The target is a SAV_915 family protein from Streptomycetaceae, possibly a single domain of it. Its binding site spans several strands, with a short loop and helices alongside. The binder is a 126-residue nanobody, which uses its three variable loops, CDR1, CDR2 and CDR3, to reach that surface.

Target sequence: MAYGRPGGTRSVTELPCDTDILCVPAHPVREGDRWGVNLELRVVSGRGKVGIAFTSPDALVSTLGEHQPWIALPAIGFSRLAQLHGARSICIDPVMDAGTPRWTAANVHAVTAMVNR

Starting nanobody: QVQLVESGGGLVQAGGSLRLSCAVSGRILSTDVFGWFRQAPGKEREFVATINWSGGITLYADSVKGRFTISRDTAKNMVFLQMNSLKIEDTALYYCAVFRLDLVTLFVNLNEPDYWGQGTQVTVSS

This is the structural model for those sequences.
């Protein structure tokens, strides 16, 4: 599925300033003695992986719900990390349809398979 | 620099509850990760829980999952650990800690926080 402004999504050229802080969907992972997070990229039919981020916590919660894990990242850092994990484009403050899966307390394990190379 | 001051420790009977507090002062970054660690006499220091400052992502050690809850108040610069259903094996010196998140890897080493507090003692009696 594709979300964005009328006319589709565009790659990184519409990002906020490089130093602006974005709220980036991500979930916790543990690797031995290390703790970290994996960014949550979206697979969009016909467009591949898409990075999503939000300009505020309220925007993130309104779109993805209160249970969505996230981290703060500078926009340039998010853009680079999304590209390293295979994202072909970035969407800031996307509009998501009502059927989009959301995090709940019950489905943490359902997300553990979203490992990128 | 960051300073961390723990409080709320004490003596409690098994099955009881305590709430630890960590007052944070100095430079806090939105990407920082805070944690609680504990060390019992004769044992290695062990991870208890972490929380991201801005996003509030939490992680718990298996030994405390379901009994302990980490939280933070970004307006008051506080980190908390609510400890319920306490067991004798929870007796330890509890430390607040902070990690500067590595923005290239998005990982921290749980064994090497950047700053530690001095700790607060929790003693669980039978």
């Amino acid at each position: 599925m594709a979300y964005g402004r009328p006319g589709g999504t565009r790659s990184v050229t519409e990002l906020p300033c490089d130093t602006d802080i974005l709220c980036v969907p991500a979930h916790p992972v543990r690797e031995g003695d290390r703790w970290g997070v994996n960014l949550e990229l979206r697979v969009v039919s016909g467009r591949g992986k898409v990075g999503i981020a939000f300009t505020s916590p309220d925007a993130l919660v309104s779109t993805l719900g209160e249970h969505q894990p996230w981290i703060a990242l500078p926009a340039i850092g998010f853009s680079r990390l999304a590209q390293l994990h295979g994202a072909r484009s970035i969407c800031i403050d996307p509009v998501m349809d009502a059927g989009t899966p959301r995090w709940t307390a019950a489905n943490v394990h359902a997300v553990t398979a979203m490992v990128n190379r | 620099q960051v300073q961390l001051v723990e409080s709320g420790g004490g003596l409690v009977q098994a099955g009881g509850s305590l709430r630890l507090s960590c007052a944070v002062s100095g430079r806090i970054l939105s990407t920082d990760v805070f944690g609680w660690f504990r060390q019992a006499p004769g044992k290695e220091r062990e991870f208890v829980a972490t929380i991201n400052w801005s996003g509030g992502i939490t992680l718990y050690a298996d030994s405390v999952k379901g009994r302990f809850t980490i939280s933070r108040d970004t307006a008051k610069n506080m980190v908390f650990l609510q400890m319920n259903s306490l067991k004798i094996e929870d007796t330890a010196l509890y430390y607040c800690a902070v990690f500067r998140l590595d923005l290239v890897t998005l990982f921290v080493n749980l064994n090497e926080p950047d700053y530690w507090g001095q700790g607060t003692q929790v003693t669980v009696s039978s």

All structures and binding outcomes here come from computation, not measurement. Numbering is sequential along each chain and follows no antibody scheme. Substitutions are always in the binder, and each candidate is built from and compared with the current lead, initially the starting nanobody.

Q: Is predicted binding impaired by Ser54Tyr in CDR2 with Phe107Tyr and Asn109Tyr in CDR3?

A: Yes, impaired. Tyr54 keeps serine's contact with target Trp70 and adds Ala72, while Tyr109 reaches target Arg34. However, Tyr107 loses phenylalanine's contact with target Glu31, binder Asn52 leaves target Trp35, and binder Asn111 loses its hydrogen bond to target Asp33. The new rings may disturb more than they add.

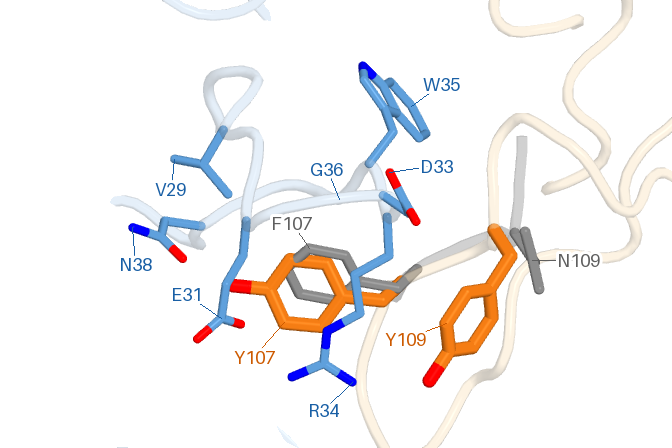
Phe107Tyr and Asn109Tyr near target Val29, Glu31, Asp33, Arg34 and Trp35, with old side chains gray, new ones orange and target residues blue. In every panel, a dashed line is a polar contact in that particular model; the text counts only contacts that most of the models share.

Q: What would you expect from Leu106Gly and Asn109Pro, both in CDR3?

A: Expect much weaker binding, with no reliable placement on the target. In the lead, Leu106 sits among target Val37, Leu39, Ile71 and Leu81 and makes a backbone hydrogen bond to Val37. Glycine has no side chain to fill this hydrophobic patch. Asn109 only grazes target Asp33, but proline could distort the loop.

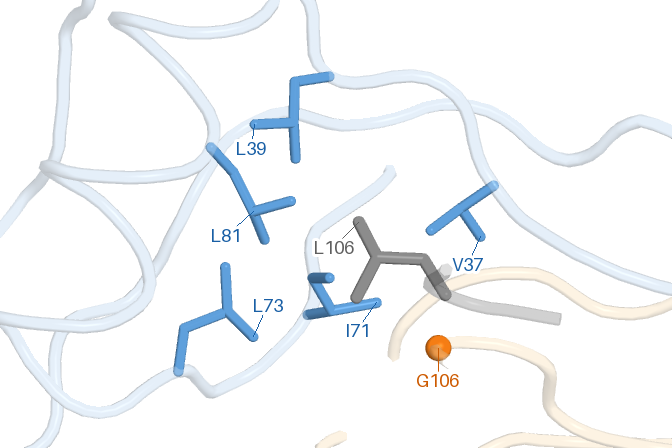
Leu106Gly, overlaid on the earlier pose, beside target Val37, Leu39, Ile71 and Leu81.

Q: Characterise the effect of Ser30Glu and Val33Arg in CDR1 with Leu110Arg in CDR3.

A: Strongly unfavourable: predicted binding suffers and the docking becomes uncertain. Binder Val33 and Leu110 both lie against target Trp35, whereas Ser30 is peripheral. Arginine can stack on tryptophan, but crowding charges around this ring probably suits it less than compact hydrocarbon does.

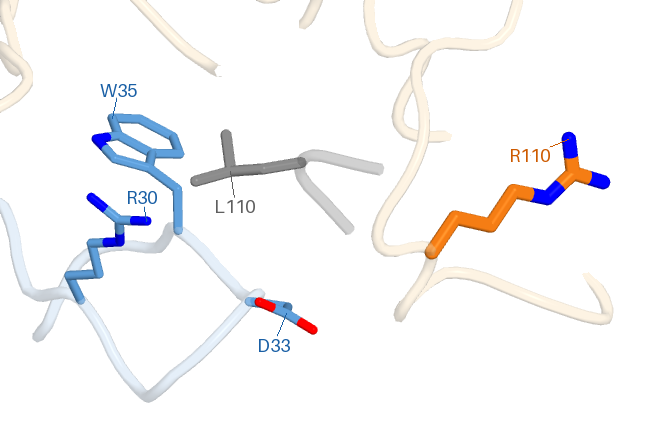
Leu110Arg, overlaid on the earlier pose, beside target Arg30, Asp33 and Trp35.

Q: Is modelled binding impaired by Phe107Gln and Val108Gln in CDR3?

A: Yes, severely, and no dependable complex emerges. Phe107 lies across target Val29, Glu31 and Arg34 through Gly36. Val108 touches target Trp35 and hydrogen-bonds to its backbone. Glutamine could keep that bond in principle, so the likelier cost is replacing nonpolar surface with amides that prefer water.

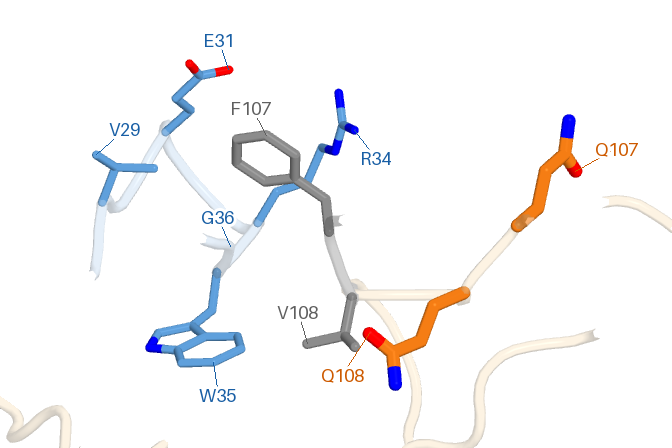
Phe107Gln and Val108Gln, overlaid on the earlier pose, near target Val29, Arg34 and Trp35.

Q: What would you expect if Ile57Ala in CDR2 joined Leu106Arg and Asn111Ala in CDR3?

A: Expect far weaker binding; the nanobody finds no convincing position. Alanine shortens the side chain that meets target Pro28, Pro69 and Trp70, arginine brings charge into Leu106's hydrophobic patch, and Ala111 cannot reproduce asparagine's side-chain hydrogen bonding near target Asp33. Any of these could be responsible.

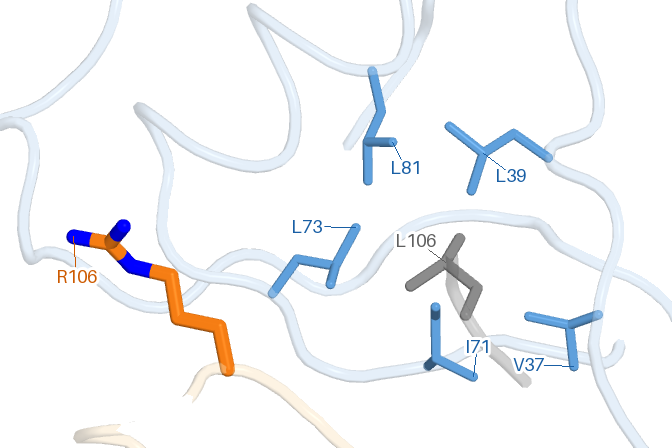
Leu106Arg, overlaid on the earlier pose, beside target Val37, Leu39, Ile71 and Leu81.

Q: Characterise the effect of Ser30Ile in CDR1 with Asn109Gly in CDR3.

A: Very unfavourable: predicted binding drops and the pose is unresolved. Ser30 only brushes target Ile21 and Ala72, as Asn109 does target Asp33, so contacts do not explain this. Glycine may make CDR3 too flexible.

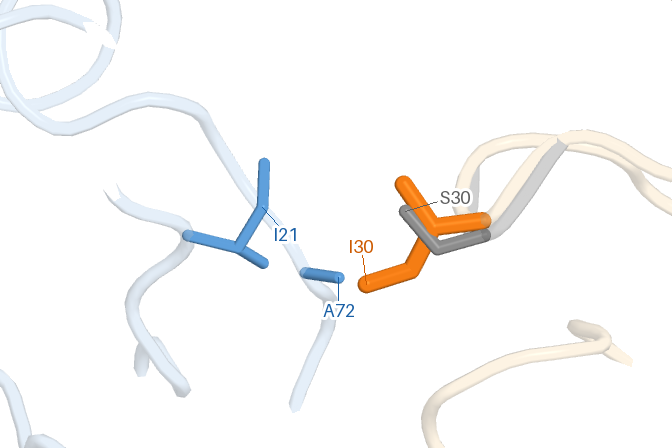
Ser30Ile, overlaid on the earlier pose, near target Ile21 and Ala72.

Q: Is predicted binding impaired by Ser54Thr and Gly55Ser in CDR2?

A: Yes, greatly, leaving no trustworthy pose. Ser54 rests against target Trp70, which Gly55 just skims. Both substitutions are small, but glycine permits backbone angles that other residues resist, so the CDR2 turn may depend on it.

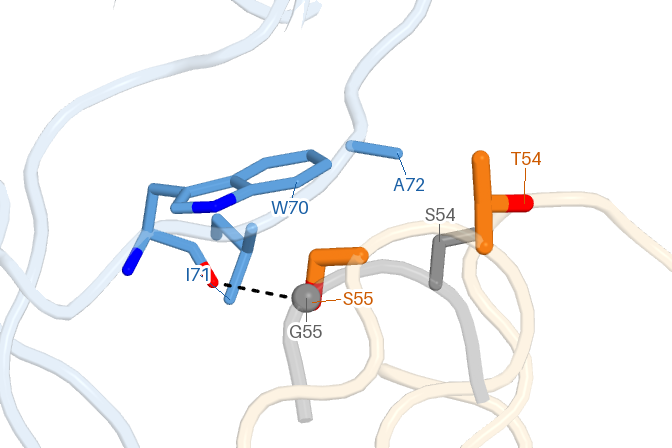
Ser54Thr and Gly55Ser beside target Trp70, Ile71 and Ala72.

Q: What would you expect from Val33Ile in CDR1, Asn52Gln in CDR2 and Leu103Tyr in CDR3?

A: Expect stronger binding, probably. Ile33 keeps valine's contact with target Trp35. The longer Gln52 trades that ring for target Ile71 and Ala72, hydrogen-bonding to the Ala72 backbone. Tyr103 retains leucine's contact with target Pro74 and extends to helical Ile76 and Gly77.

Elsewhere, binder Thr50 gains a hydrogen bond to target Trp35 and framework Phe47 meets target Arg30, though binder Ser54, Ile57 and Leu106 each shed some packing. The gain may reflect this wider resettling and cannot be assigned to one substitution. All three are carried forward in the new lead.

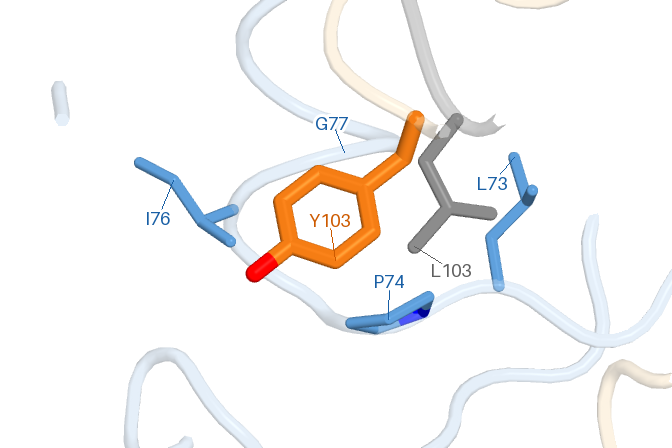
Leu103Tyr beside target Leu73, Pro74, Ile76 and Gly77.

Q: Characterise the effect of Phe107Val and Val108Leu in CDR3.

A: Favourable: predicted binding improves. Val107 gives up phenylalanine's packing against target Arg34 and Gly36 and now sits lightly by Arg34 and Trp35. Leu108 preserves valine's contact and backbone hydrogen bond with target Trp35, while binder Ile57 loses packing against target Trp70. The contacts offer no clear explanation, though leucine may cover the Trp35 ring better. This candidate becomes the current lead, keeping both substitutions.

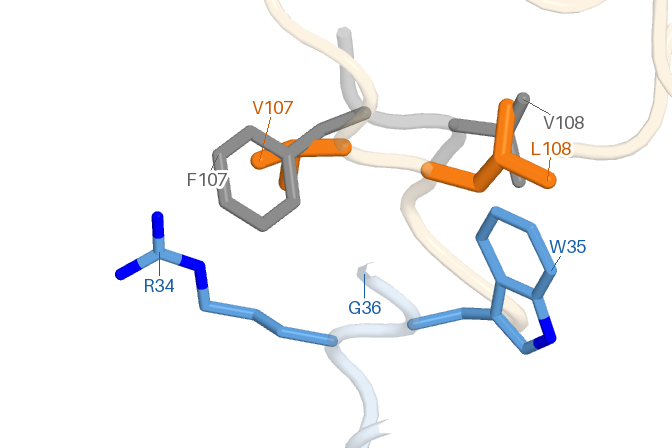
Phe107Val and Val108Leu beside target Arg34, Trp35 and Gly36.

Q: Is computed binding impaired by Gln52Phe and Gly55Pro in CDR2?

A: Yes, heavily, and the binder's placement is in doubt. Phenylalanine lacks the amide with which Gln52 can bond to the target's Ala72 backbone. Proline puts the most constrained residue in place of the most flexible, plausibly bending the turn beside target Trp70.

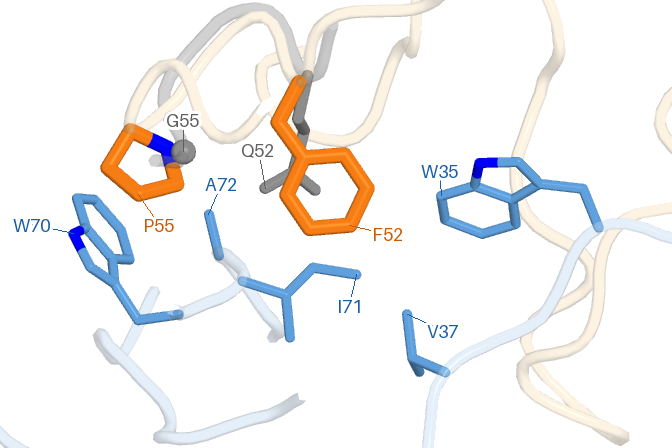
Gln52Phe and Gly55Pro, overlaid on the earlier pose, near target Trp70, Ile71 and Ala72.

Q: What would you expect from Gly55Ser in CDR2 with Leu106Gly in CDR3?

A: Expect much weaker binding, without a settled pose. Leu106 now nestles against target Val37, Leu73 and Leu81, and glycine would leave that space empty. Serine may also strain the CDR2 turn. Both substitutions appeared in earlier losing candidates, but neither is tested alone.

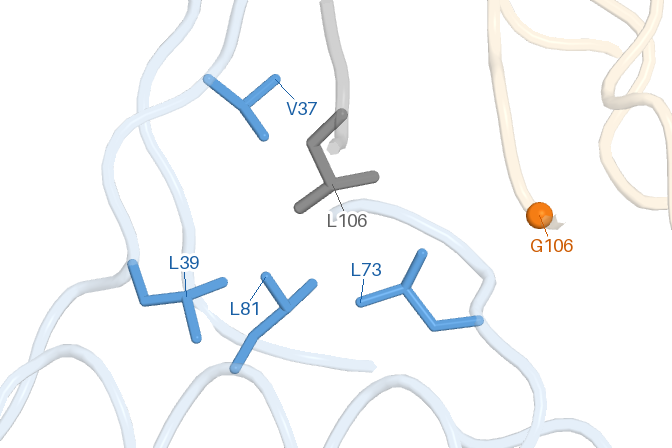
Leu106Gly, overlaid on the earlier pose, beside target Val37, Leu73 and Leu81.

Q: Characterise the effect of Gly56Asp in CDR2 with Tyr103Arg and Leu110Asn in CDR3.

A: Highly unfavourable: predicted binding suffers and no credible arrangement appears. Aspartate may disturb Gly56's backbone hydrogen bond with target Trp70. Arginine sets a charge where tyrosine covers target Pro74 and Gly77, and asparagine makes Leu110's contact with target Arg30, Asp33 and Trp35 more polar.

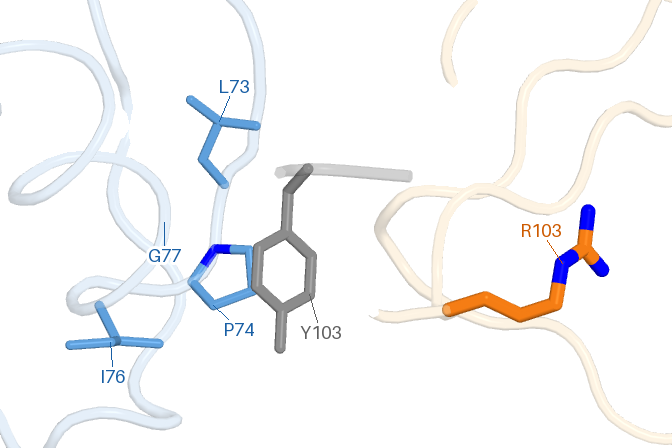
Tyr103Arg, overlaid on the earlier pose, near target Pro74, Ile76 and Gly77.

Q: Is predicted binding impaired by Tyr103Trp, Leu108Glu and Asn111Gly in CDR3?

A: Yes, sharply. Trp103 shifts from target Pro74 and Gly77 to Ile76 and Arg80. Glu108 loses leucine's packing and backbone bond with target Trp35, and Gly111 lets go of target Asp33. Binder Leu106 also leaves target Val37, and binder Leu110 loses target Arg30 and its backbone bond to Asp33, suggesting that this stretch of CDR3 peels away.

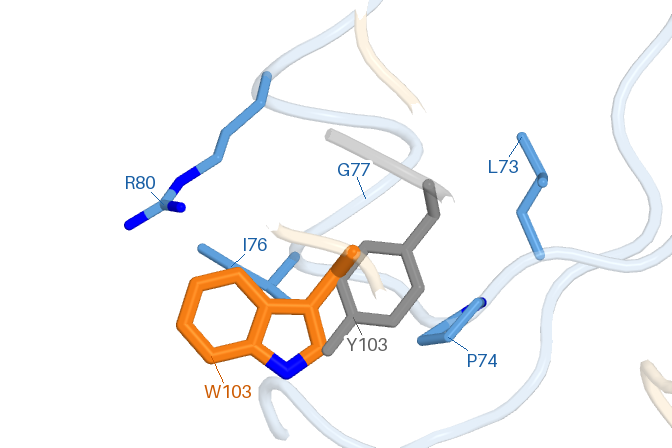
Tyr103Trp near target Pro74, Ile76, Gly77 and Arg80.

Q: What would you expect from Ile57Phe in CDR2 with Asn109Leu and Leu110Ser in CDR3?

A: Expect far weaker binding. Phe57 keeps target Pro28 and the backbone bond to Trp70, but swaps His27 and Val37 for Trp35 and Ile71. Leu109 remains marginal. Ser110 loses leucine's hold on target Arg30 and Asp33 and scarcely reaches Trp35. Binder Phe99 gains contact with that tryptophan, but binder Thr50 loses its hydrogen bond to it. The added hydrophobic bulk apparently cannot offset these losses.

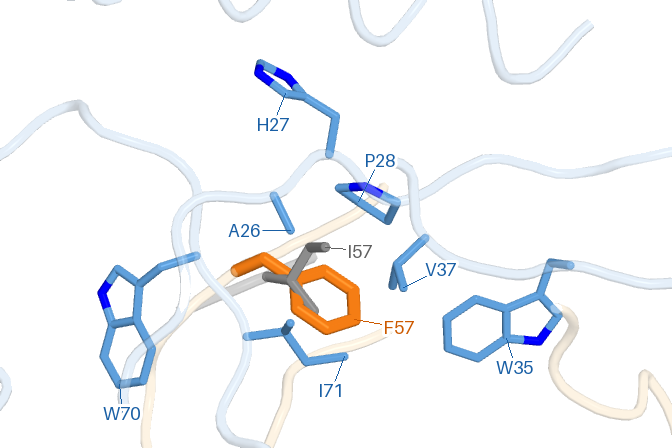
Ile57Phe among target His27, Pro28, Trp35, Val37, Trp70 and Ile71.

Q: Characterise the effect of Gly55Ser in CDR2 with Leu106Glu in CDR3.

A: Strongly unfavourable: modelled binding suffers, and the geometry is unreliable. Replacing leucine with glutamate beside target Val37, Leu73 and Leu81 would bury a charge among hydrocarbons. That is probably costly, although the missing glycine at binder position 55 could also account for the result.

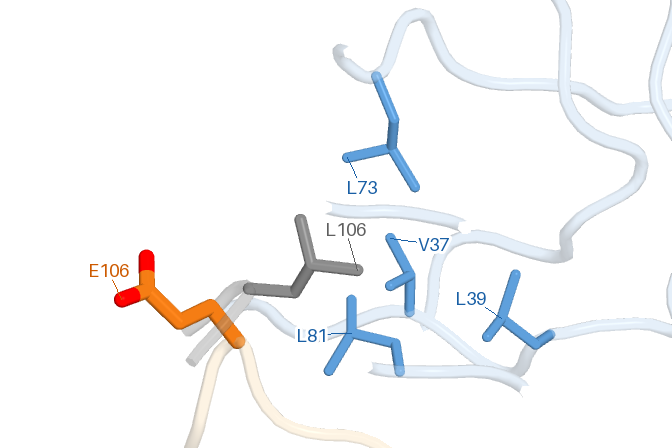
Leu106Glu beside target Val37, Leu39, Leu73 and Leu81.

Q: Is predicted binding impaired by Thr50Asp and Gly55Arg in CDR2 with Tyr103Asn in CDR3?

A: Yes, by a wide margin, with no well-defined docking. Aspartate puts a charge where Thr50 both touches and hydrogen-bonds to target Trp35. Arginine may crowd the CDR2 turn, and asparagine offers little nonpolar surface to target Pro74.

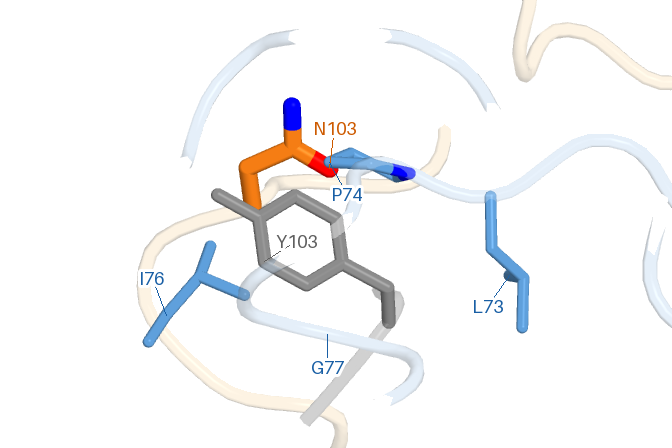
Tyr103Asn, overlaid on the earlier pose, near target Pro74, Ile76 and Gly77.

Q: What would you expect from Ser54Phe in CDR2 with Tyr103Ile in CDR3?

A: Expect roughly unchanged binding. Serine only grazes target Trp70 and Ala72, whereas Phe54 engages both and reaches target Ile21 and Pro57. Ile103 keeps target Pro74 but loses Gly77, and binder Val107 settles against target Arg34. Gains and losses may cancel, or each may be minor. The current lead stays.

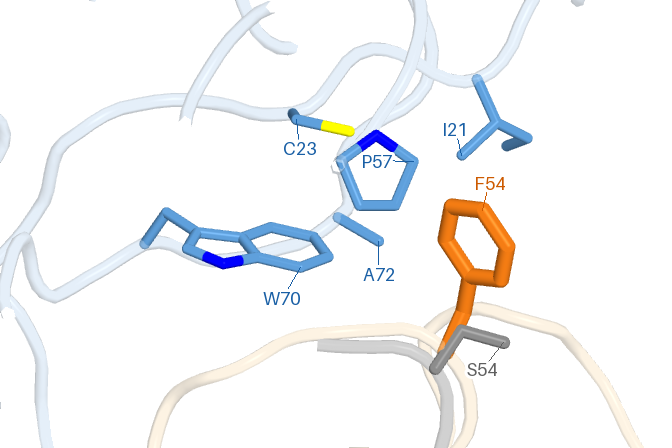
Ser54Phe among target Ile21, Pro57, Trp70 and Ala72.

Q: Characterise the effect of Leu59Asp in CDR2 with Leu101Asn and Asn111Val in CDR3.

A: Very unfavourable: predicted binding falls and no clear binding mode remains. Binder Leu59 and Leu101 both flank target Trp35, with Leu59 also meeting target Pro28 and Arg30. Polar replacements probably weaken that enclosure despite a possible salt bridge to Arg30, and valine's side chain cannot hydrogen-bond to target Asp33.

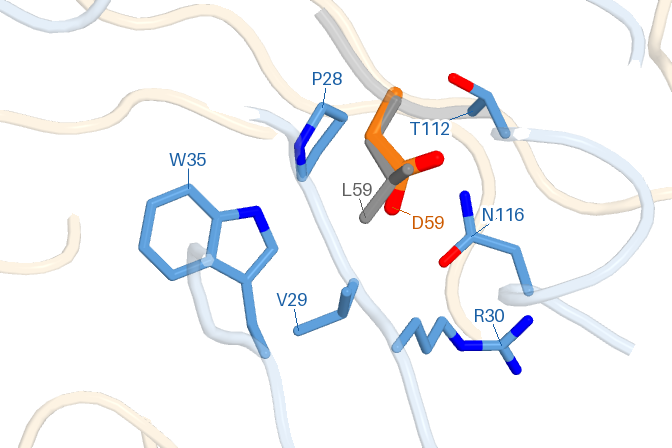
Leu59Asp, overlaid on the earlier pose, near target Pro28, Arg30 and Trp35.

The best design overall carries Val33Ile, Asn52Gln, Leu103Tyr, Phe107Val and Val108Leu. It is predicted to bind far better than the starting nanobody, with moderate confidence in its modelled interface.

Final nanobody: QVQLVESGGGLVQAGGSLRLSCAVSGRILSTDIFGWFRQAPGKEREFVATIQWSGGITLYADSVKGRFTISRDTAKNMVFLQMNSLKIEDTALYYCAVFRLDYVTLVLNLNEPDYWGQGTQVTVSS

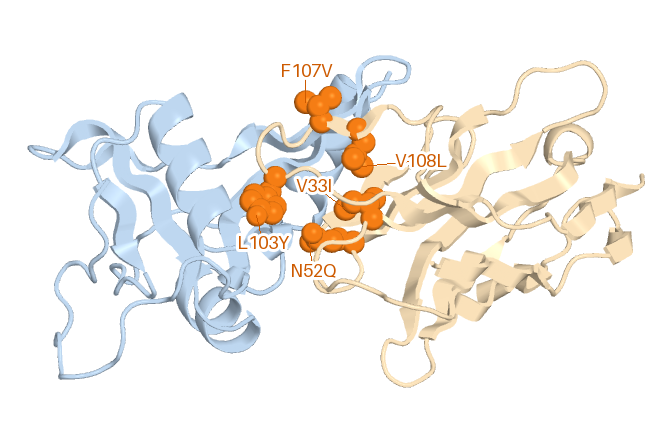
The final complex, with the target pale blue, the binder pale orange and side chains that differ from the start shown as orange spheres.

Because substitutions always come in groups, the lessons for single positions are inferences. The predictions favour a largely aliphatic enclosure of target Trp35, supplied by binder Ile33, Leu59, Leu101, Leu108 and Leu110. They also favour leucine at binder position 106 against target Val37, Leu73 and Leu81, and isoleucine at 57 against target His27, Pro28 and Val37. Binder position 103 suits tyrosine, or perhaps isoleucine, over target Pro74, while 107 needs no aromatic ring when valine there accompanies Leu108.

The favoured polar contacts are specific: binder Thr50 to target Trp35, Gln52 to the target's Ala72 backbone, and Asn111 to target Asp33. Backbone hydrogen bonds join binder Gly56 and Ile57 to target Trp70, Leu108 to target Trp35, and Leu110 to target Asp33. The predictions argue against putting charged or polar side chains in the hydrophobic positions, shrinking Leu106 or Leu110, and replacing Gly55, whose small contact with the target may conceal a role in shaping CDR2.